# Side-chain swaps in an antibody Fv against the toxin RelE

The target was the addiction module toxin RelE from Bacteroidota.

Target sequence: MSYKILITSKFEKELKRLSKKFSSLKNEYREFLSLVSENPELGTFIGNNCYKIRLAIASKRKGKRGGARIITYVYHSGETVYLLTIYDKSEKEDLTEKELNKIISQLDLGEENE

Starting Fv, numbered sequentially along each chain: VH: QVQLQESGPGLVKPSETLSLTCTVSGFSHRNSESHWVRQAPGKGLEWLGVIFNPKNTNYNTPFTSRLTISVDTSKNQFSLKLSSVTAADTAVYYCARYINMVFVHWGQGTLVTVSS VL: EIVLTQSPDFQSVTPKEKVTITCRASQSVEKLLHWYQQKPDQSPKLLIKHNKPPSSGIPSRFSGSGSGTDFTLTINSLEAEDAATYYCQQTFSKPYTFGQGTKLEIK

Predicted structure:
Amino acid sequence: MSYKILITSKFEKELKRLSKKFSSLKNEYREFLSLVSENPELGTFIGNNCYKIRLAIASKRKGKRGGARIITYVYHSGETVYLLTIYDKSEKEDLTEKELNKIISQLDLGEENE
Amino acid sequence: QVQLQESGPGLVKPSETLSLTCTVSGFSHRNSESHWVRQAPGKGLEWLGVIFNPKNTNYNTPFTSRLTISVDTSKNQFSLKLSSVTAADTAVYYCARYINMVFVHWGQGTLVTVSS
Amino acid sequence: EIVLTQSPDFQSVTPKEKVTITCRASQSVEKLLHWYQQKPDQSPKLLIKHNKPPSSGIPSRFSGSGSGTDFTLTINSLEAEDAATYYCQQTFSKPYTFGQGTKLEIK
């Protein structure tokens, strides 16, 4: 069973910026899309149907903090995974609860279920 | 349909440990987020805390030293232990499922009375 | 901790009347304010999320409004079955908090 993947305008801008910075990132992202489509619960569950996925960046310099992070929201009722944000861990700390909840609250979701 | 049911002793003596179990059925997903909420008789609702799978918890500040929430995924069960109880801990205890920032499914609640 | 203060604490109303319940937050919760209904001897039930009923069978007479710190639950044309206690709740940040409740009784 494959879930649909939707991206936010925020995610799209972030991905574009990071892809210019890290030449390998488009390949890692493509592999991620394939994996998450077949396994919508990919990554570490961080509550509120959100998952955090660590994405290695092959072109990133050694000695930097880990690769990129992708935050997803899984809308099971609509069989859809929303890609909320992507960030380089060396540039930015993880999102706070308030930041994450604000992003989720702006999604146009239907009926609440598990 | 997701269903939750609280169970445990209805009477607990002061200074002892209150222990409850929430059994979840109708589960269709690997990960879930279950919370505990209580309501003293005639009073309002109080959020106690949450457990994520795996092993991440967050407890309301007054309870951080006394509260333990745990999960047994093989039994679809969530547990609450509250140590050193007093009469102020007398309440109806609910487990509830949190989806997209709201409590969608609630158990029926179980009254726990703390008395000698 | 974000404190939610409801008004009124109690109201006795006649069927078919319009009822308004307010909830004031001690700091902005943006849109992350929700309403629950609790009938006597029952569990709370989600009534309104982000000023709108969820799609799961909530009568159209219930509506919410507001953002930031000031929120309102409105019941247009009260029914006898609406006798209950109503709670606002925020999920902007932990600890999640509830208002003290508003009890509605039917005359």

All structures and binding effects described here were computed, and none was measured.

## Design 1: VH M101L

VH M101L left predicted affinity about where it was. In CDR-H3, Met101 had rested against target Asn101 and Ile104 while its backbone hydrogen-bonded to target Asn48. Leucine preserved all of this and also reached target Ser105, although VL Glu30 stopped packing against target Lys102. The two side chains are similar in size and both nonpolar, which probably let either fit this face of the target helix. The starting Fv remained the incumbent.

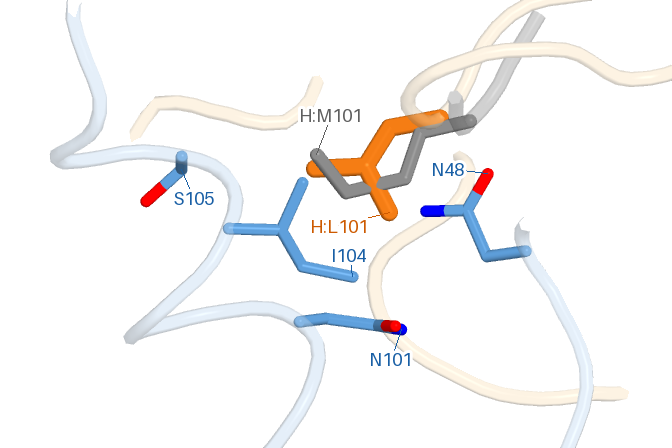
VH M101L, with the old side chain in gray, the new one in orange, and target Asn48, Asn101, Ile104 and Ser105 in blue. Throughout, dashed lines are the polar contacts of just the one model drawn; the text goes by what most predictions agree on, which may be fewer bonds.

## Design 2: VL K94Y

VL K94Y was predicted to impair binding. Lys94, in CDR-L3, had engaged target Glu97 through packing, a backbone hydrogen bond and a salt bridge. Tyrosine kept the first two but had no positive charge to offer the carboxylate. The backbone hydrogen bond from VL Phe92 to target Asn101 also disappeared. New VH contacts with target Glu41, Phe45 and Ile46 apparently did not make up for these losses, and the swap was dropped.

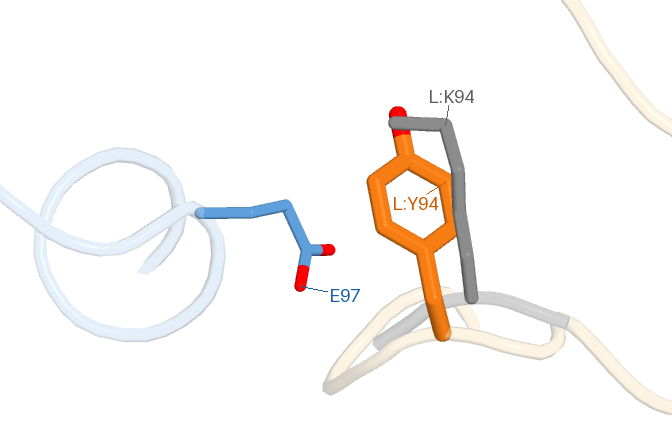
VL K94Y beside target Glu97.

## Design 3: VL S55I

With VL S55I, the design ranked level with the incumbent. Ser55 in CDR-L2 had only grazed target Glu111, and isoleucine did no more. A larger nonpolar group probably had little to gain beside a charged loop residue at the margin of the site. Serine was retained.

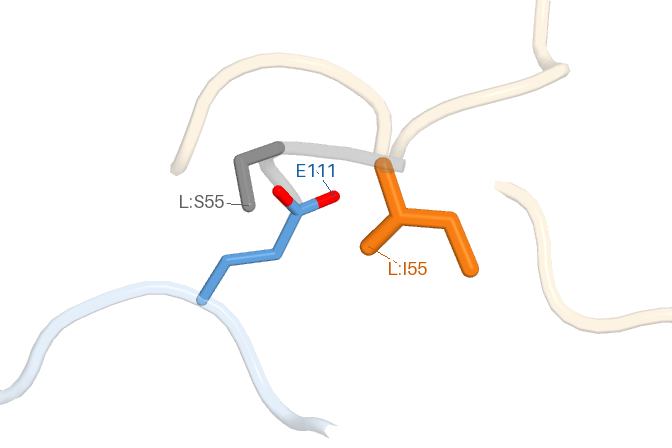
VL S55I near target Glu111.

## Design 4: VH F52M + VH I99A + VL E30Q

The combination VH F52M + VH I99A + VL E30Q made no clear difference to predicted binding. In CDR-H2, Phe52 had lain against target Gly47, and the more flexible methionine covered target Ile46 as well. Neighbouring VH Asn53 gained a hydrogen bond to the backbone of target Phe45. Ala99 in CDR-H3 stayed peripheral, as isoleucine had been.

In CDR-L1, neutral Gln30 gave up the salt bridge and packing that glutamate had made with target Lys102. Gains and losses may have cancelled, or each swap may have mattered little. None was carried forward.

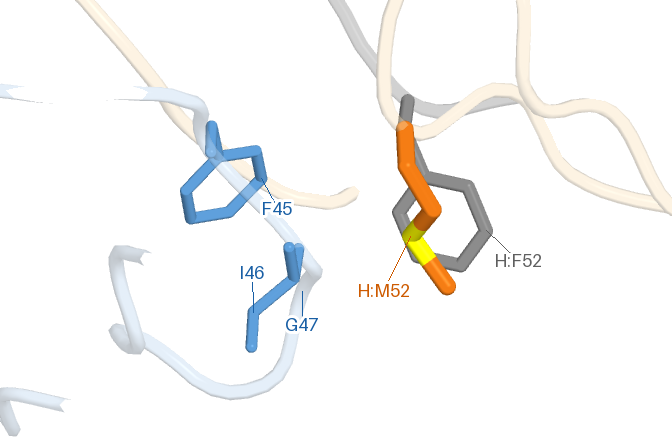
VH F52M alongside target Phe45, Ile46 and Gly47.

## Design 5: VH V102T + VL S93F + VL Y96R

Predicted affinity was far lower for VH V102T + VL S93F + VL Y96R. In the incumbent, VH Val102 in CDR-H3 had no persistent target contact, while in CDR-L3 Ser93 lay against target Lys98 and Tyr96 hydrogen-bonded to target Glu97. The new complex could not be modelled reliably, so its contacts were unknown. A bulky ring and a long, charged arginine might have disrupted the fit of CDR-L3, but no single swap could be blamed. The incumbent stood.

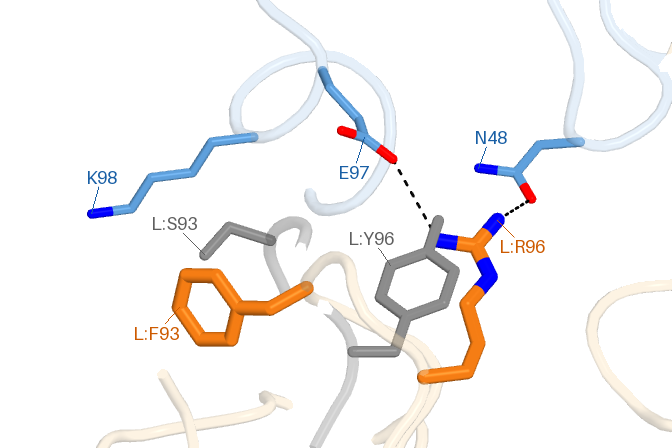
VL S93F + VL Y96R with target Asn48, Glu97 and Lys98.

## Design 6: VH N31V

VH N31V ranked far lower than the incumbent. Asn31 in CDR-H1 had packed against target Phe45 and hydrogen-bonded to target Tyr51, both on strands. With valine, no dependable binding geometry emerged. Valine branches close to the backbone and its side chain cannot form hydrogen bonds, so the result suggested that the amide's polarity, its shape or both were important here. Asparagine stayed.

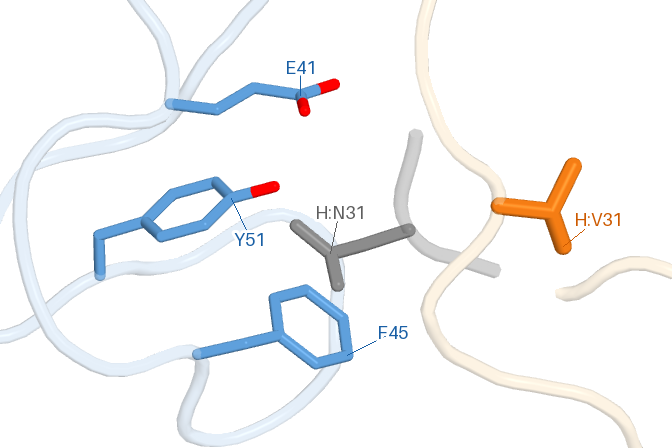
VH N31V with target Glu41, Phe45 and Tyr51.

## Design 7: VH I99L

Predicted binding was essentially unchanged by VH I99L. Both isomers merely brushed target Asn48, Asn49 and Glu112 from CDR-H3. With so little contact at stake, moving the side-chain branch appeared to matter little, and the incumbent was kept.

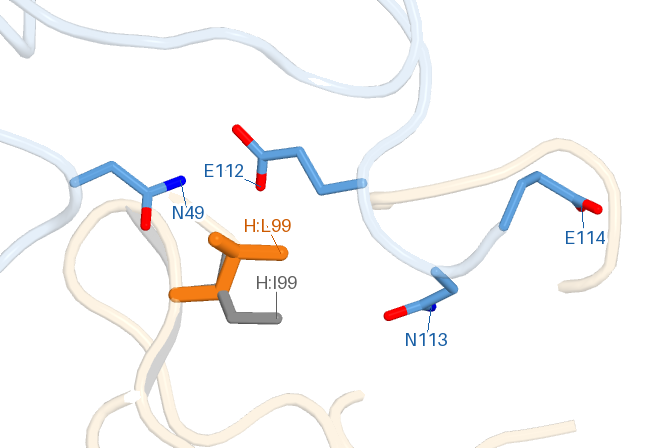
VH I99L near target Asn49, Glu112, Asn113 and Glu114.

## Design 8: VH H29S + VL K49N + VL S93E

Together, VH H29S + VL K49N + VL S93E were predicted to impair binding. His29 in CDR-H1 had packed against target His76 and hydrogen-bonded to it, whereas the short serine made no lasting contact. In the VL framework, Lys49 had lain against target Glu112, which asparagine scarcely reached. VL Glu93 traded serine's packing against target Lys98 for a salt bridge.

Elsewhere, VH Asn31 lost its hydrogen bond to target Tyr51, and VH Asn100 its packing against target Glu112. The scattered losses seemed to outweigh the new charge pair, and the set was discarded.

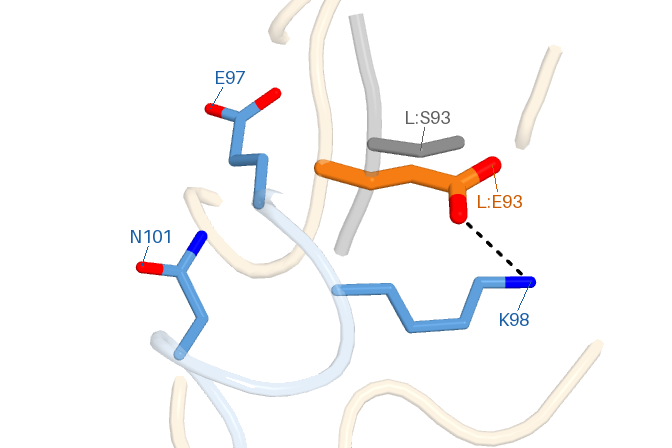
VL S93E with target Glu97, Lys98 and Asn101.

## Design 9: VH N53M + VH Y98H + VL F92N

The design carrying VH N53M + VH Y98H + VL F92N ranked far lower. VH Asn53 in CDR-H2 had made no stable contact, but VH Tyr98 had rested against target Asn48. VL Phe92 had packed against target Lys98, with its backbone bonded to target Asn101. The altered Fv could not be placed on the target with confidence. Replacing two large aromatic side chains with smaller polar ones plausibly removed useful surface, though the individual effects were unresolved. All three swaps were dropped.

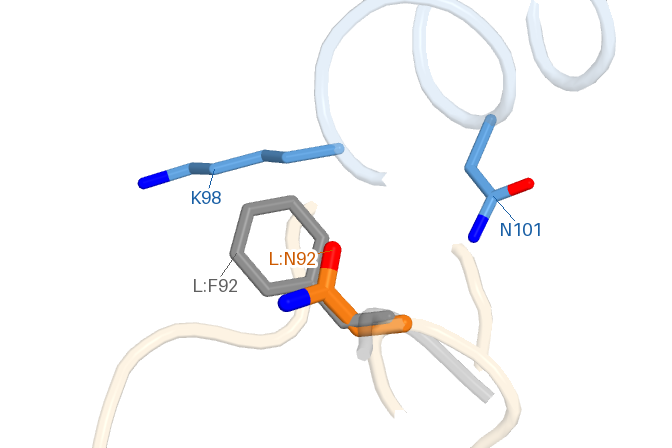
VL F92N beside target Lys98 and Asn101.

## Design 10: VH N53G

VH N53G was predicted to improve binding. Asparagine had held no steady contact, and glycine itself only skimmed target Phe45. The larger change was next door in CDR-H2, where Phe52 now packed against target Phe45 and Ile46 in addition to Gly47. Glycine takes up little room and allows unusual backbone angles, which may have let the loop settle its aromatic ring along the target strand. This design became the incumbent.

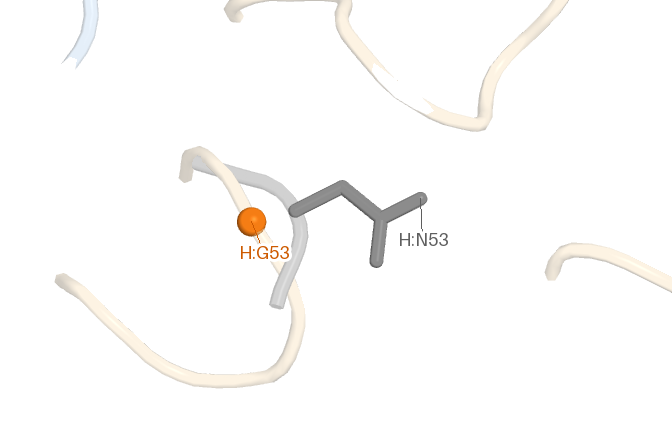
VH N53G, with no target residue near enough to be drawn.

## Design 11: VH R30H + VL K49N + VL T91L

Against the new incumbent, VH R30H + VL K49N + VL T91L ranked lower. Arg30 in CDR-H1 had formed a salt bridge with target Glu41, and the shorter, mostly neutral histidine lost touch with the target. VL Lys49, which in this incumbent both packed against target Glu112 and paired with its charge, gave way to an asparagine offering only a hydrogen bond. VL residue 91 stayed in marginal contact with target Asn101.

Although VH Tyr98 gained a hydrogen bond to target Asn48, removing positive charges opposite acidic residues was a likely cost. The swaps were not kept.

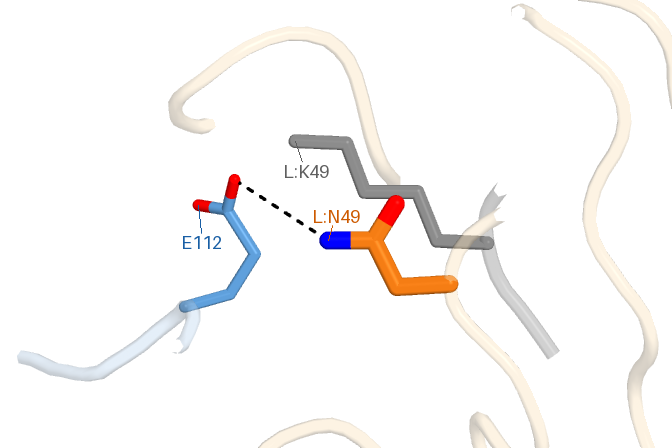
VL K49N beside target Glu112.

## Design 12: VH H29Y + VL L32F + VL F92M

Predicted affinity was lower with VH H29Y + VL L32F + VL F92M. VH Tyr29 packed against target His76, which histidine had not steadily contacted in this incumbent. VL Phe32 in CDR-L1 covered target Asn101 and Ser105 as leucine had. VL Met92 stayed against target Lys98 but lacked the backbone hydrogen bond to target Asn101.

Farther away, VL Tyr96 gained a hydrogen bond to target Glu97, while VH Asn100 lost its hydrogen bonds to target Asn49 and Glu112 and its packing against the latter. These losses may have driven the result, but they could not be assigned to one swap. The incumbent was unchanged.

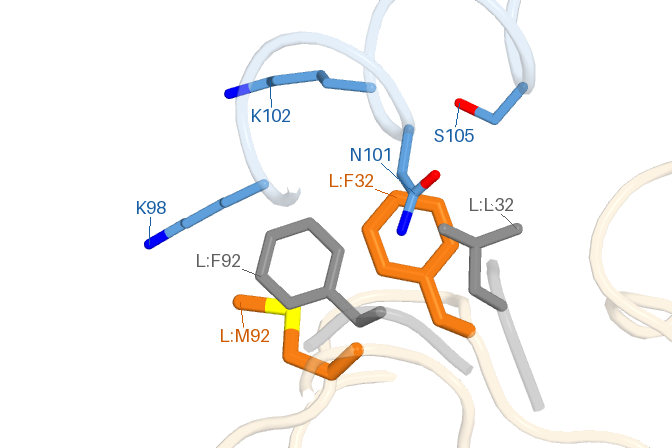
VL L32F + VL F92M with target Lys98, Asn101, Lys102 and Ser105.

## Design 13: VH E33D + VH I99L + VH M101L

The design carrying VH E33D + VH I99L + VH M101L ranked higher. In CDR-H1, the shorter Asp33 kept glutamate's packing against target Gly47 and its hydrogen bond to the backbone of target Asn48, while releasing target Phe45. VH Leu99 remained peripheral, and VH Leu101 again extended its packing to target Ser105. VL Tyr96 gained a hydrogen bond to target Glu97, whereas those from VH Asn100 to target Asn49 and VL Gln27 to target Lys98 were lost.

Each leucine swap had been neutral alone in the starting Fv. That hinted at a role for aspartate, but it was never tested separately, and a joint effect was also possible. All three swaps joined VH N53G in the new incumbent.

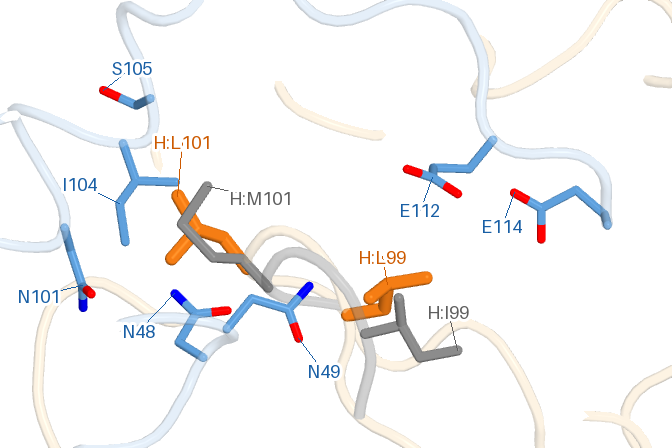
VH I99L + VH M101L with target Asn48, Asn49, Asn101, Ile104, Ser105, Glu112 and Glu114.

## Design 14: VL L32F

On its own, VL L32F was predicted to impair binding. Leu32 had packed against target Asn101, and phenylalanine added target Ser105. However, VH Asn100 lost both its hydrogen bond and its packing with target Glu112, and VL Ser93 came away from target Lys98. The larger ring may have shifted how the Fv sat on the helix, consistent with the similar loss at Glu112 in design 12. Leucine was retained.

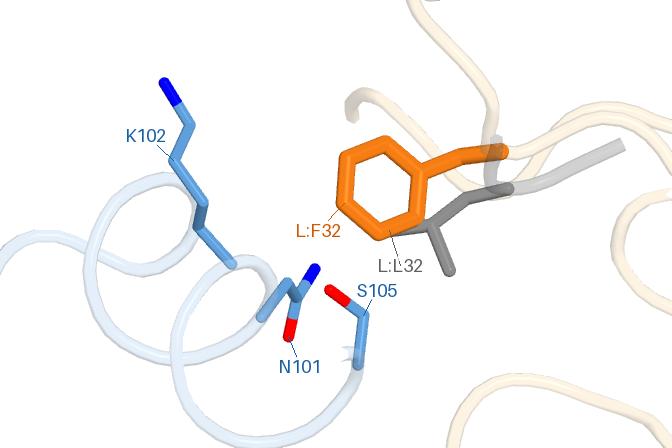
VL L32F beside target Asn101, Lys102 and Ser105.

## Design 15: VL S93E

VL S93E ranked about the same as the incumbent. Glutamate preserved serine's packing against target Lys98 and added a salt bridge to it. The cost of drawing both charges out of water and ordering their flexible side chains may have offset the attraction. The swap was not adopted.

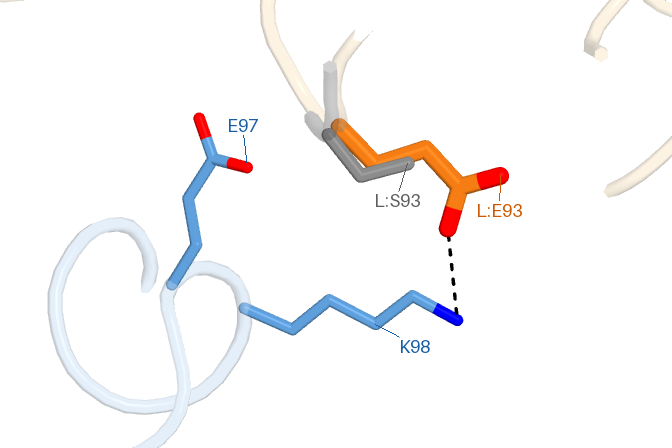
VL S93E with target Glu97 and Lys98.

## Design 16: VH S32L

VH S32L lowered predicted affinity. Serine and leucine alike made only glancing contact with target Phe45 from CDR-H1, so the local contacts did not explain the outcome. VH Asn100 again lost its hydrogen bond and packing with target Glu112, suggesting that the extra bulk acted indirectly on CDR-H3. Serine stayed.

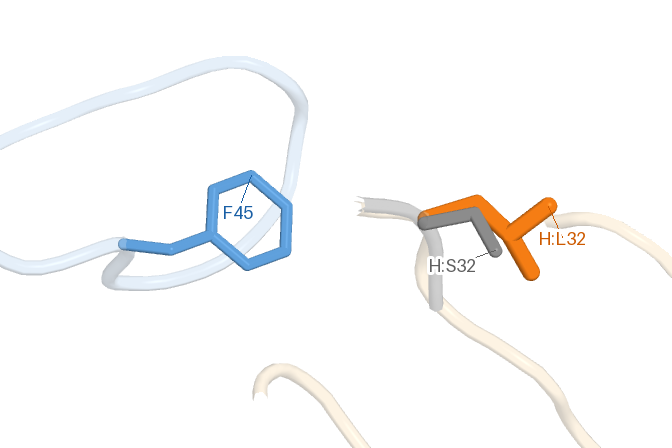
VH S32L near target Phe45.

## The resulting Fv: VH E33D + VH N53G + VH I99L + VH M101L

Design 13 was the best overall. It ranked far higher than the starting Fv, and its interface was predicted with moderate confidence.

Final sequence: VH: QVQLQESGPGLVKPSETLSLTCTVSGFSHRNSDSHWVRQAPGKGLEWLGVIFGPKNTNYNTPFTSRLTISVDTSKNQFSLKLSSVTAADTAVYYCARYLNLVFVHWGQGTLVTVSS VL: EIVLTQSPDFQSVTPKEKVTITCRASQSVEKLLHWYQQKPDQSPKLLIKHNKPPSSGIPSRFSGSGSGTDFTLTINSLEAEDAATYYCQQTFSKPYTFGQGTKLEIK

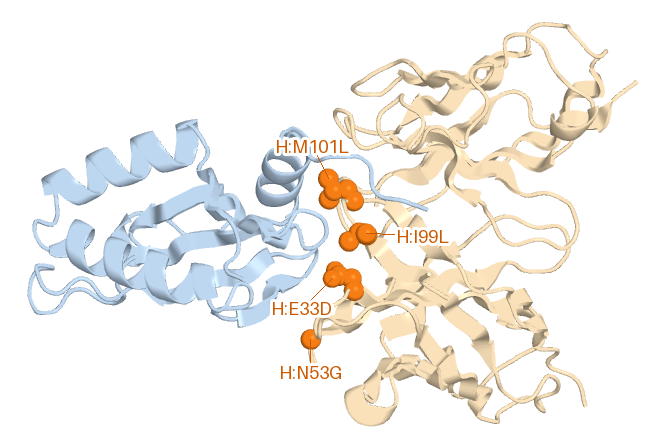
The whole final complex, with the target in pale blue, the Fv in pale orange and the side chains that differ from the start as orange spheres.

## What the predictions favored against RelE

Around target Phe45 to Tyr51, the predictions favored compact polar residues beside aromatic packing. VH Asn31 bonded to target Tyr51, and VH Asp33 to the backbone of target Asn48. VH Tyr98 rested against that same asparagine, while VH Phe52 lay along the strand, apparently helped by glycine at VH 53.

On the target helix, the favored design placed medium-sized nonpolar side chains at VH 101 and VL 32, and VL Phe92 against target Lys98. Target Glu97 was met by a positive charge at VL 94 and a hydrogen bond from VL Tyr96. The polar VH Asn100 linked target Tyr73 and Glu112, and the designs in which it lost packing against Glu112 all ranked lower.

The predictions argued against valine at VH 31, tyrosine in place of VL Lys94, and extra bulk at VH 32 or VL 32. More tentatively, since the evidence came from combined swaps, they favored keeping the aromatic residues of both CDR3 loops and the positive charges at VH 30 and VL 49. An added local contact, even a salt bridge, was not enough to raise predicted affinity, so each swap was best judged by what happened across the whole interface.